Designing a nanobody against a DUF1801 protein

How can a binder cover exposed aromatic and aliphatic side chains while accommodating the charged groups around them? That is the problem at this site on the DUF1801 domain-containing protein from Proteiniclasticum sediminis, where helix, strand and loop meet. Every structure and outcome here is computed rather than measured, with each effect resting on how a predicted interface scores.

Target sequence: MKENEQEDPMMPNEIDAYIAACPAEVQEKLKALREVIREEAPLAKEKISYGLPTFHQEQNLIHFAAFEGHIGVYPGSEAMEVFAEELKGYSTSKGTIRIPLTEPLPFPLIRRIVQYRLKAVEALKEERKRKKAEKAAQKKS

Starting nanobody: QVQLVESGGGLVQAGGSLRLSCAASGSIDDVFAVGWYRQAPGKQRELVAAIAGVYLTVYADSVKGRFTLSRDNAKNTVYLQMNSLKPEDTAVYYCNVDDDEPYWGQGTQVTVSS

The two are predicted to dock like this:
């Protein structure tokens, strides 16, 4: 049984505070990234999850973070597999795309990733509804 | 997996200071967040302080101005400097590292006597 997703209640609830804490150059990039994600996922809720700026729609859609030398984009391990060919030019790890601060953010790729994630979370939503219906039927019998 | 070992807890008089340390068994440079939580008997675990990514540090309102969170990347260690301690700060303090899943230390007891 998976535990419920937990928000950090004492962290700033807004991505604004996270971005404001960053150096000025990093702030500009993060603001642009946030707007790209907003455009692709206009119904997503913005929050902090696991200490990271997060867009949430049905479940966590995508996270991003700033580190000393790079911006991390976290679209989930499945998306990393789906986009593996397009990601070959980047340093990647489990669930993470590392984009050096010396390079522009690959917005066309990020848009496609967000579009993929939206479809994936909707598919998972439908599967969870089916499983709940099956479990409820078992309890009544 | 990352192991976390806390130290520095103990018994201290109100108004005193303690420095908690959390040594990680591996690099914490790229983790999502590091920090400290605490749990008093019969209460839920609560956030004390955290560094999100590398630039944002947040504190619980009850500890702002008294506690300072820091990290030493060369030693893979996270510190919590606790000044002006109050009896209300009495709790087990847990080091936390959030990555693709959360990691926790065993906890270190802090007891503040009046």

Numbering is sequential along each chain, with no antibody scheme applied. At the start, the binder's CDR1 pairs D30 with target R98 in a salt bridge and rests F32 on target L52 and Y74. CDR2 lies across a largely nonpolar patch including target Y18, A21, P23 and F67, while D100 in CDR3 touches target K94. Each candidate mutates the template, the best design so far, and is compared with it.

1. What happens with V to A at position 31 in CDR1 and A to L at position 52 in CDR2? The candidate ranks higher and becomes the template. Residue 31 only grazes target F67 in either form. Binder A52 sits against target Y18 and G51, whereas leucine reaches M11 and Y18. That longer nonpolar reach may help, though the mutations are not tested separately.

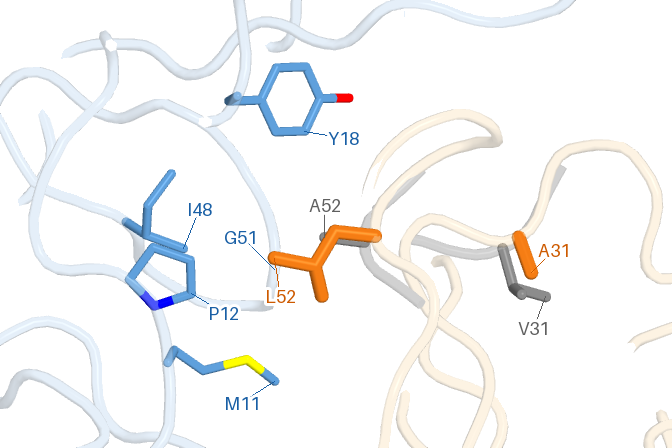
A52L and V31A near target M11, Y18 and G51, with old side chains gray, new ones orange and target residues blue. Only one of the repeated predictions is pictured each time, with dashes for its possible hydrogen bonds; only those that persist from model to model count as bonds in the text.

2. How do L to M at position 52 and Y to F at position 55, both in CDR2, fare? Predicted affinity decreases. Methionine keeps target Y18 and finds I48 and G51, but leaves M11. Phenylalanine, lacking tyrosine's hydroxyl, retains target A21, C22, P23 and A66 and adds F67. Either mutation could be responsible, and the template stays.

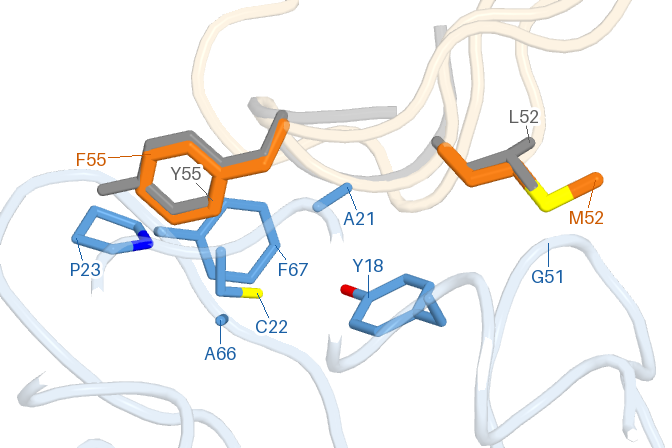
L52M and Y55F beside target Y18, A21, P23 and F67.

3. What about L to F at position 52 alone? This is predicted to impair binding, so leucine remains. The ring lies on target Y18 and G51 without engaging M11. Alanine and methionine also miss M11, suggesting that leucine's branched shape fits here in a way that bulk alone cannot supply.

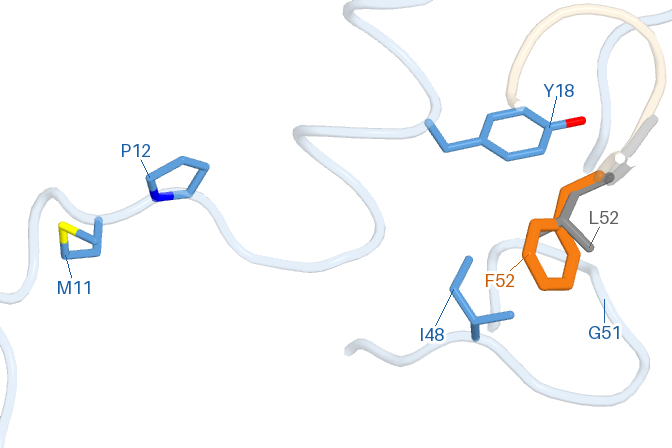
L52F with target M11, Y18 and G51.

4. What follows from F to I at position 32 in CDR1 and D to A at position 98 in CDR3? The modelled interface deteriorates, and neither is kept. Isoleucine preserves phenylalanine's contact with target L52 and adds Y74, while residue 98 hardly meets target Y50 before or after. These contacts leave the decline unexplained.

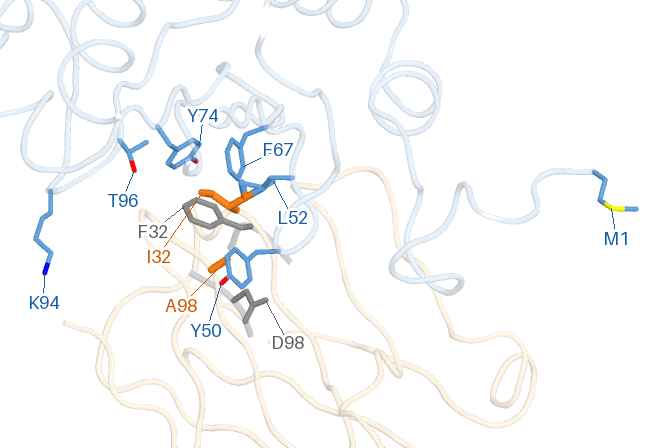
F32I and D98A near target Y50, L52 and Y74.

5. How does F to L at position 32 combine with L to I at position 56 in CDR2? The candidate ranks far lower and is dropped. In the template, F32 rests on target L52, and L56 on the helix residues Y18 and A21. The variant cannot be placed reliably, so these nonpolar swaps may disturb the fit, but neither can be singled out.

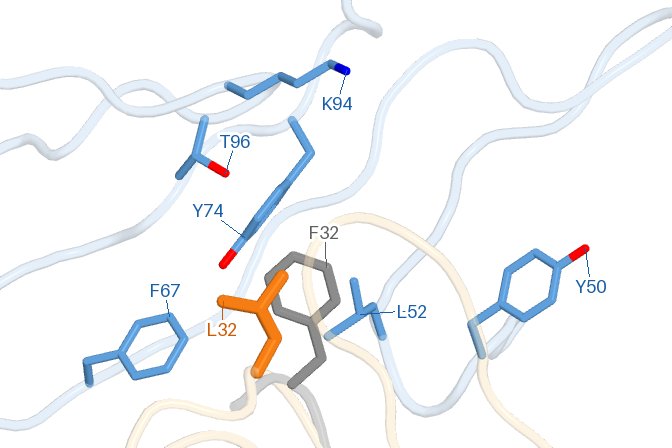
F32L near target L52, F67 and Y74.

6. What does D to S at position 99 in CDR3 do? Predicted affinity increases, and serine joins the template. Neither residue makes a lasting contact with the target, so there is no direct explanation. Removing a negative charge from an acidic loop might alter its shape or electrostatics.

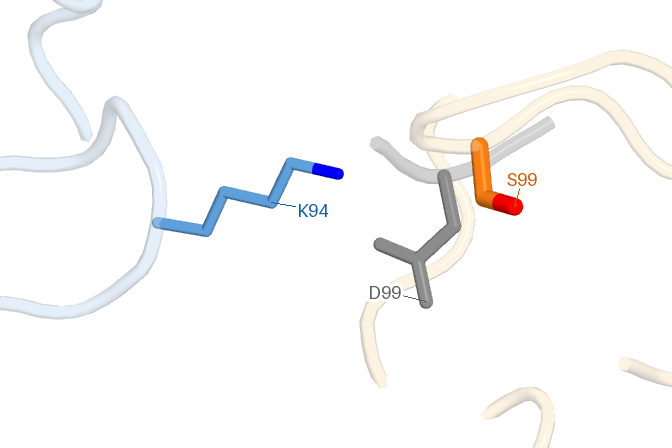
D99S with target K94.

7. And Y to I at position 55? Predicted affinity falls sharply, leaving the template unchanged. Tyrosine spreads over target A21, C22, P23 and A66, whereas the isoleucine variant has no dependable binding arrangement. A short, branched side chain probably cannot cover this patch as a flat ring does.

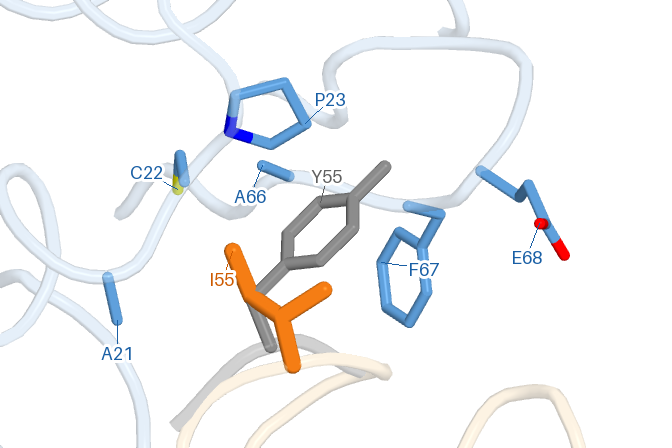
Y55I laid onto the earlier design's pose, near target A21, C22, P23 and A66.

8. What is the effect of D to K at position 98? The modelled interface improves greatly, and lysine is carried forward. Where aspartate only brushes target Y50, lysine lies against it, and binder P102 now does too. Lysine's long hydrocarbon stem suits an aromatic face, and reversing the charge may also help settle CDR3.

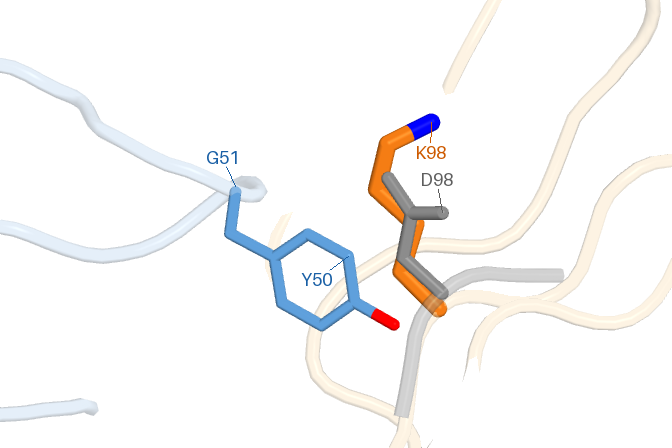
D98K beside target Y50 and G51.

9. How does Y to M at position 55 compare? It ranks far lower, and tyrosine stays. No trustworthy pose emerges to replace the one with Y55 on target A21, C22, P23 and A66. Methionine is long and nonpolar but flexible, which hints that this patch needs a broad, rigid partner.

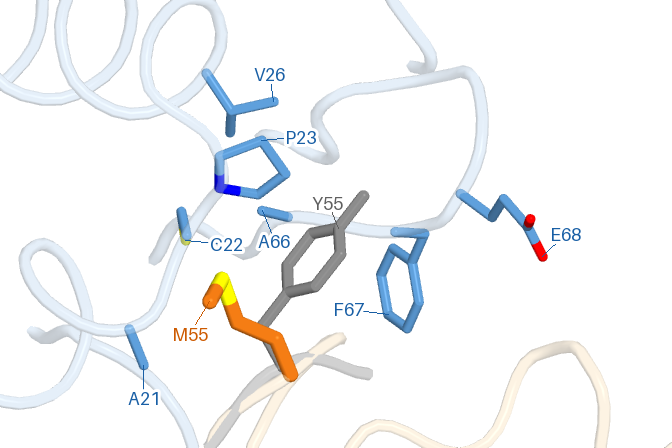
Y55M laid onto the earlier design's pose, near target C22, P23 and A66.

10. What comes of Y to S at position 55 with S to P at position 99? The pair is predicted to impair binding severely and is discarded. No reliable pose is found. Serine removes the ring from the patch around target P23, while proline restricts the backbone where S99, in this template, hydrogen-bonds to target Y50. Both could contribute.

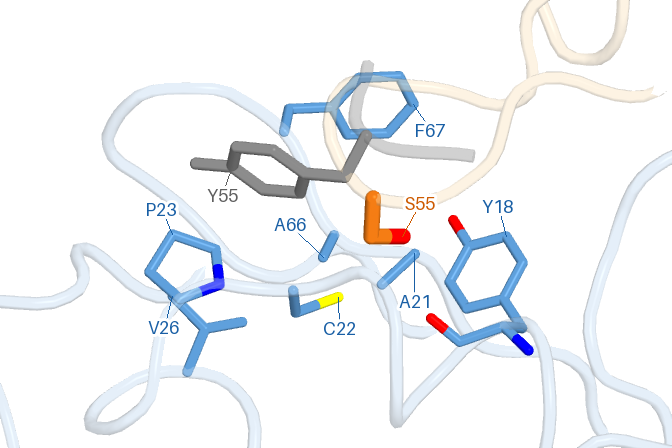
Y55S laid onto the earlier design's pose, near target A21, P23 and F67.

11. What about L to M at position 56? Predicted affinity is essentially unchanged, so the template keeps leucine. Methionine retains target Y18 and A21 and extends to P12 and A17. There is evidently room here, but the cost of ordering a flexible chain may offset the wider contact.

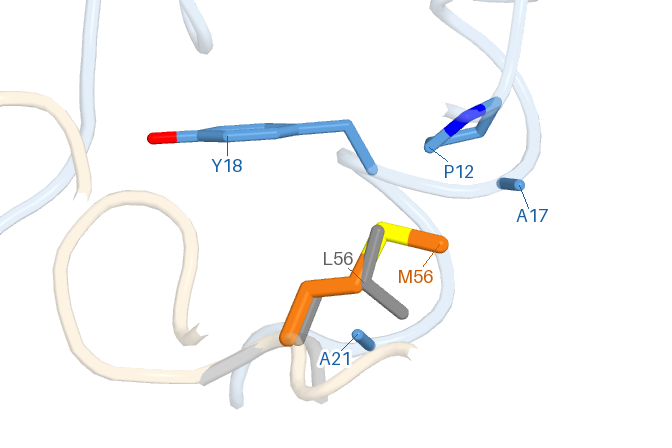
L56M with target P12, A17, Y18 and A21.

12. How do F to M at position 32 and S to I at position 99 perform? The modelled interface deteriorates markedly, and both are set aside. F32 in this template touches target M1, Y50, L52 and Y74, of which methionine keeps L52 and Y74. I99 lacks the backbone hydrogen bond to target Y50, and binder P102 also leaves that ring. The shared loss around Y50 is a plausible cause.

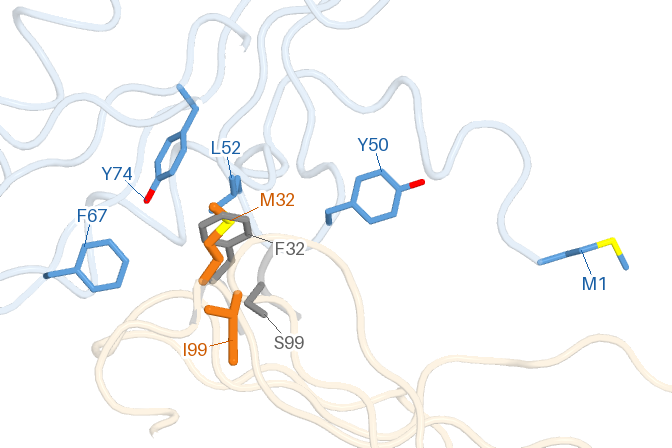
F32M and S99I near target M1, Y50, L52 and Y74.

13. What happens with K to R at position 98 and D to N at position 100, both in CDR3? The candidate ranks lower and is not adopted. Arginine forms a salt bridge with target D8 in place of lysine's contact with Y50, and binder P102 loses Y50 too. Residue 100 shifts from grazing target M1 to grazing K94. The new charge pair may not repay the lost packing, although the effect of asparagine cannot be separated out.

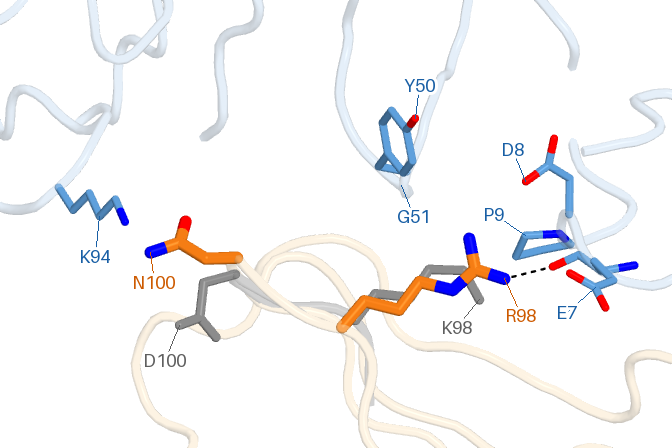
K98R and D100N near target D8, Y50 and K94.

14. What do V to S at position 54 and Y to R at position 55 do to CDR2? Predicted affinity decreases steeply, and the template stands. V54 rests on target F67 and Y55 on the neighboring patch, but the variant finds no convincing pose. Polar and charged groups are probably poor partners for this largely nonpolar surface.

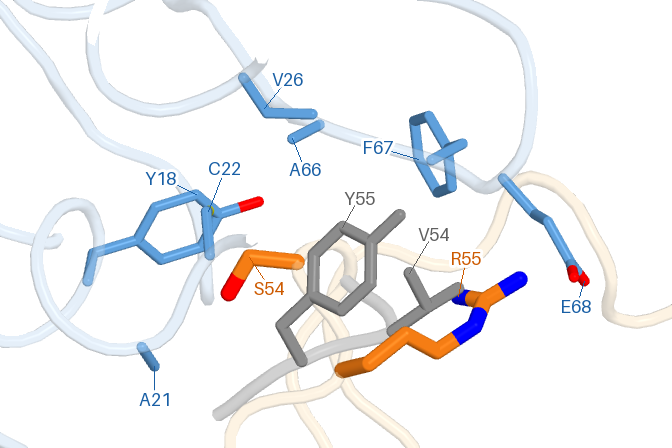
V54S and Y55R laid onto the earlier design's pose, near target A21, A66 and F67.

15. And V to A at position 54 with L to Y at position 56? Together they are predicted to improve binding, and both enter the template. Alanine keeps target F67 and adds a hydrogen bond between its backbone and that of target A66. Tyrosine extends leucine's footprint on target Y18 and A21 to P12 and A17, while binder Y55 gives up A21. Methionine reaches the same residues without benefit, so the gain may come from the rigid ring, the backbone bond or both.

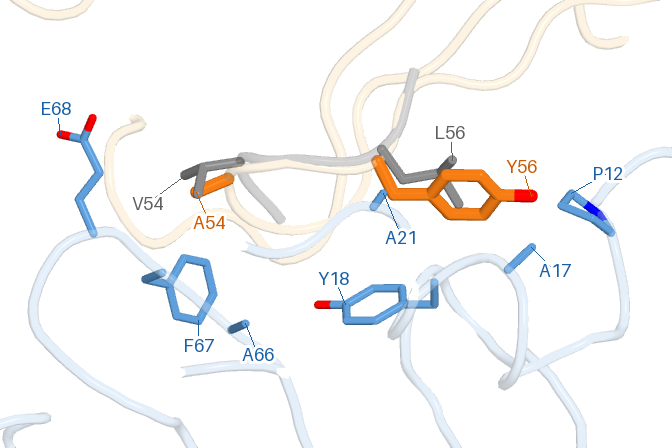
V54A and L56Y with target P12, A17, Y18, A66 and F67.

16. What follows from Y to L at position 56 and K to I at position 98? Predicted affinity decreases, so neither is retained. Leucine withdraws from target P12 and A17, and binder Y55 regains A21. Isoleucine still touches target Y50, but binder F32 loses M1 and Y50, and the S99 backbone bond to Y50 disappears. Either the smaller helix footprint or the looser hold on Y50 could account for this.

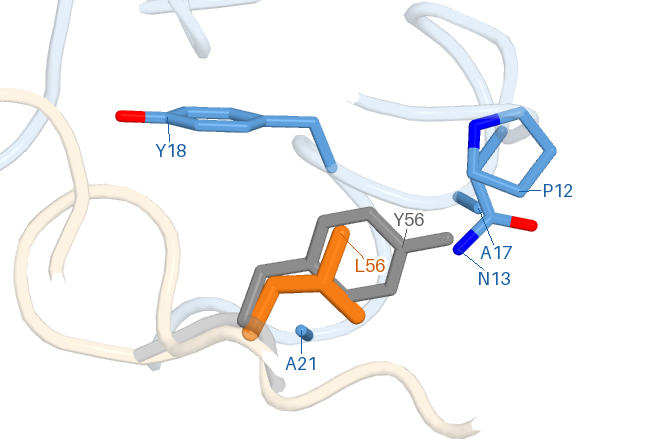
Y56L near target P12, A17, Y18 and A21.

17. What does Y to S at position 55 do by itself? It ranks far lower, and tyrosine is kept. Serine makes no persistent contact where the ring covers target C22, P23, A66 and F67. The binder shifts and its F32 loses target M1, suggesting that Y55 helps position the whole nanobody.

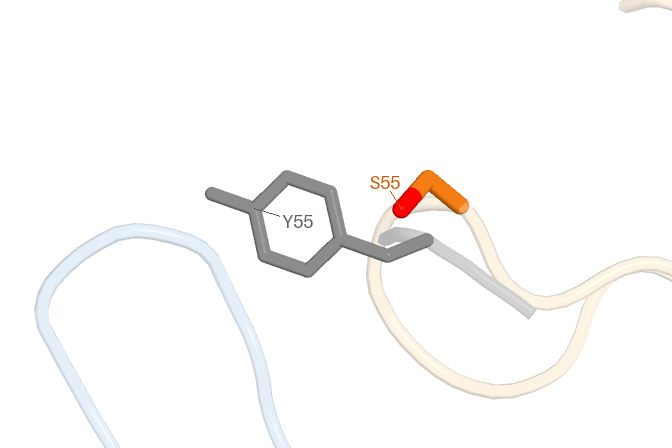
Y55S with the old binder laid onto the new pose, where no target residue is close enough to be drawn.

The best design is candidate 15, which carries A31, L52, A54, Y56, K98 and S99. It ranks far higher than the start, and its interface is predicted with confidence.

Final nanobody: QVQLVESGGGLVQAGGSLRLSCAASGSIDDAFAVGWYRQAPGKQRELVAAILGAYYTVYADSVKGRFTLSRDNAKNTVYLQMNSLKPEDTAVYYCNVKSDEPYWGQGTQVTVSS

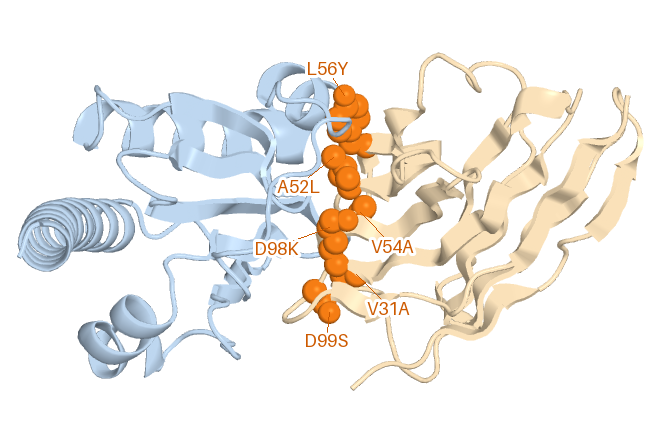
The final complex, with the target pale blue, the binder pale orange and side chains that differ from the start as orange spheres.

What does this target want from a binder? In CDR2, the predictions favor tyrosine at position 55 over target C22, P23, A66 and F67, and leucine at 52 against target M11 and Y18. They also favor the pairing of a small residue at 54, its backbone bonded to target A66, with tyrosine at 56 along the helix.

Around target Y50, they favor binder K98 and S99, supported by F32 and P102. The final model also has salt bridges from binder D30 to target R98 and from binder D100 to target K94, with framework Y37 and L47 meeting target D8, M10 and M11, though none of these is tested alone.

Above all, the predictions argue against a nonaromatic residue at position 55. They also disfavor phenylalanine at 52 and combinations that replace F32 or loosen the hold on target Y50, even when a new salt bridge forms.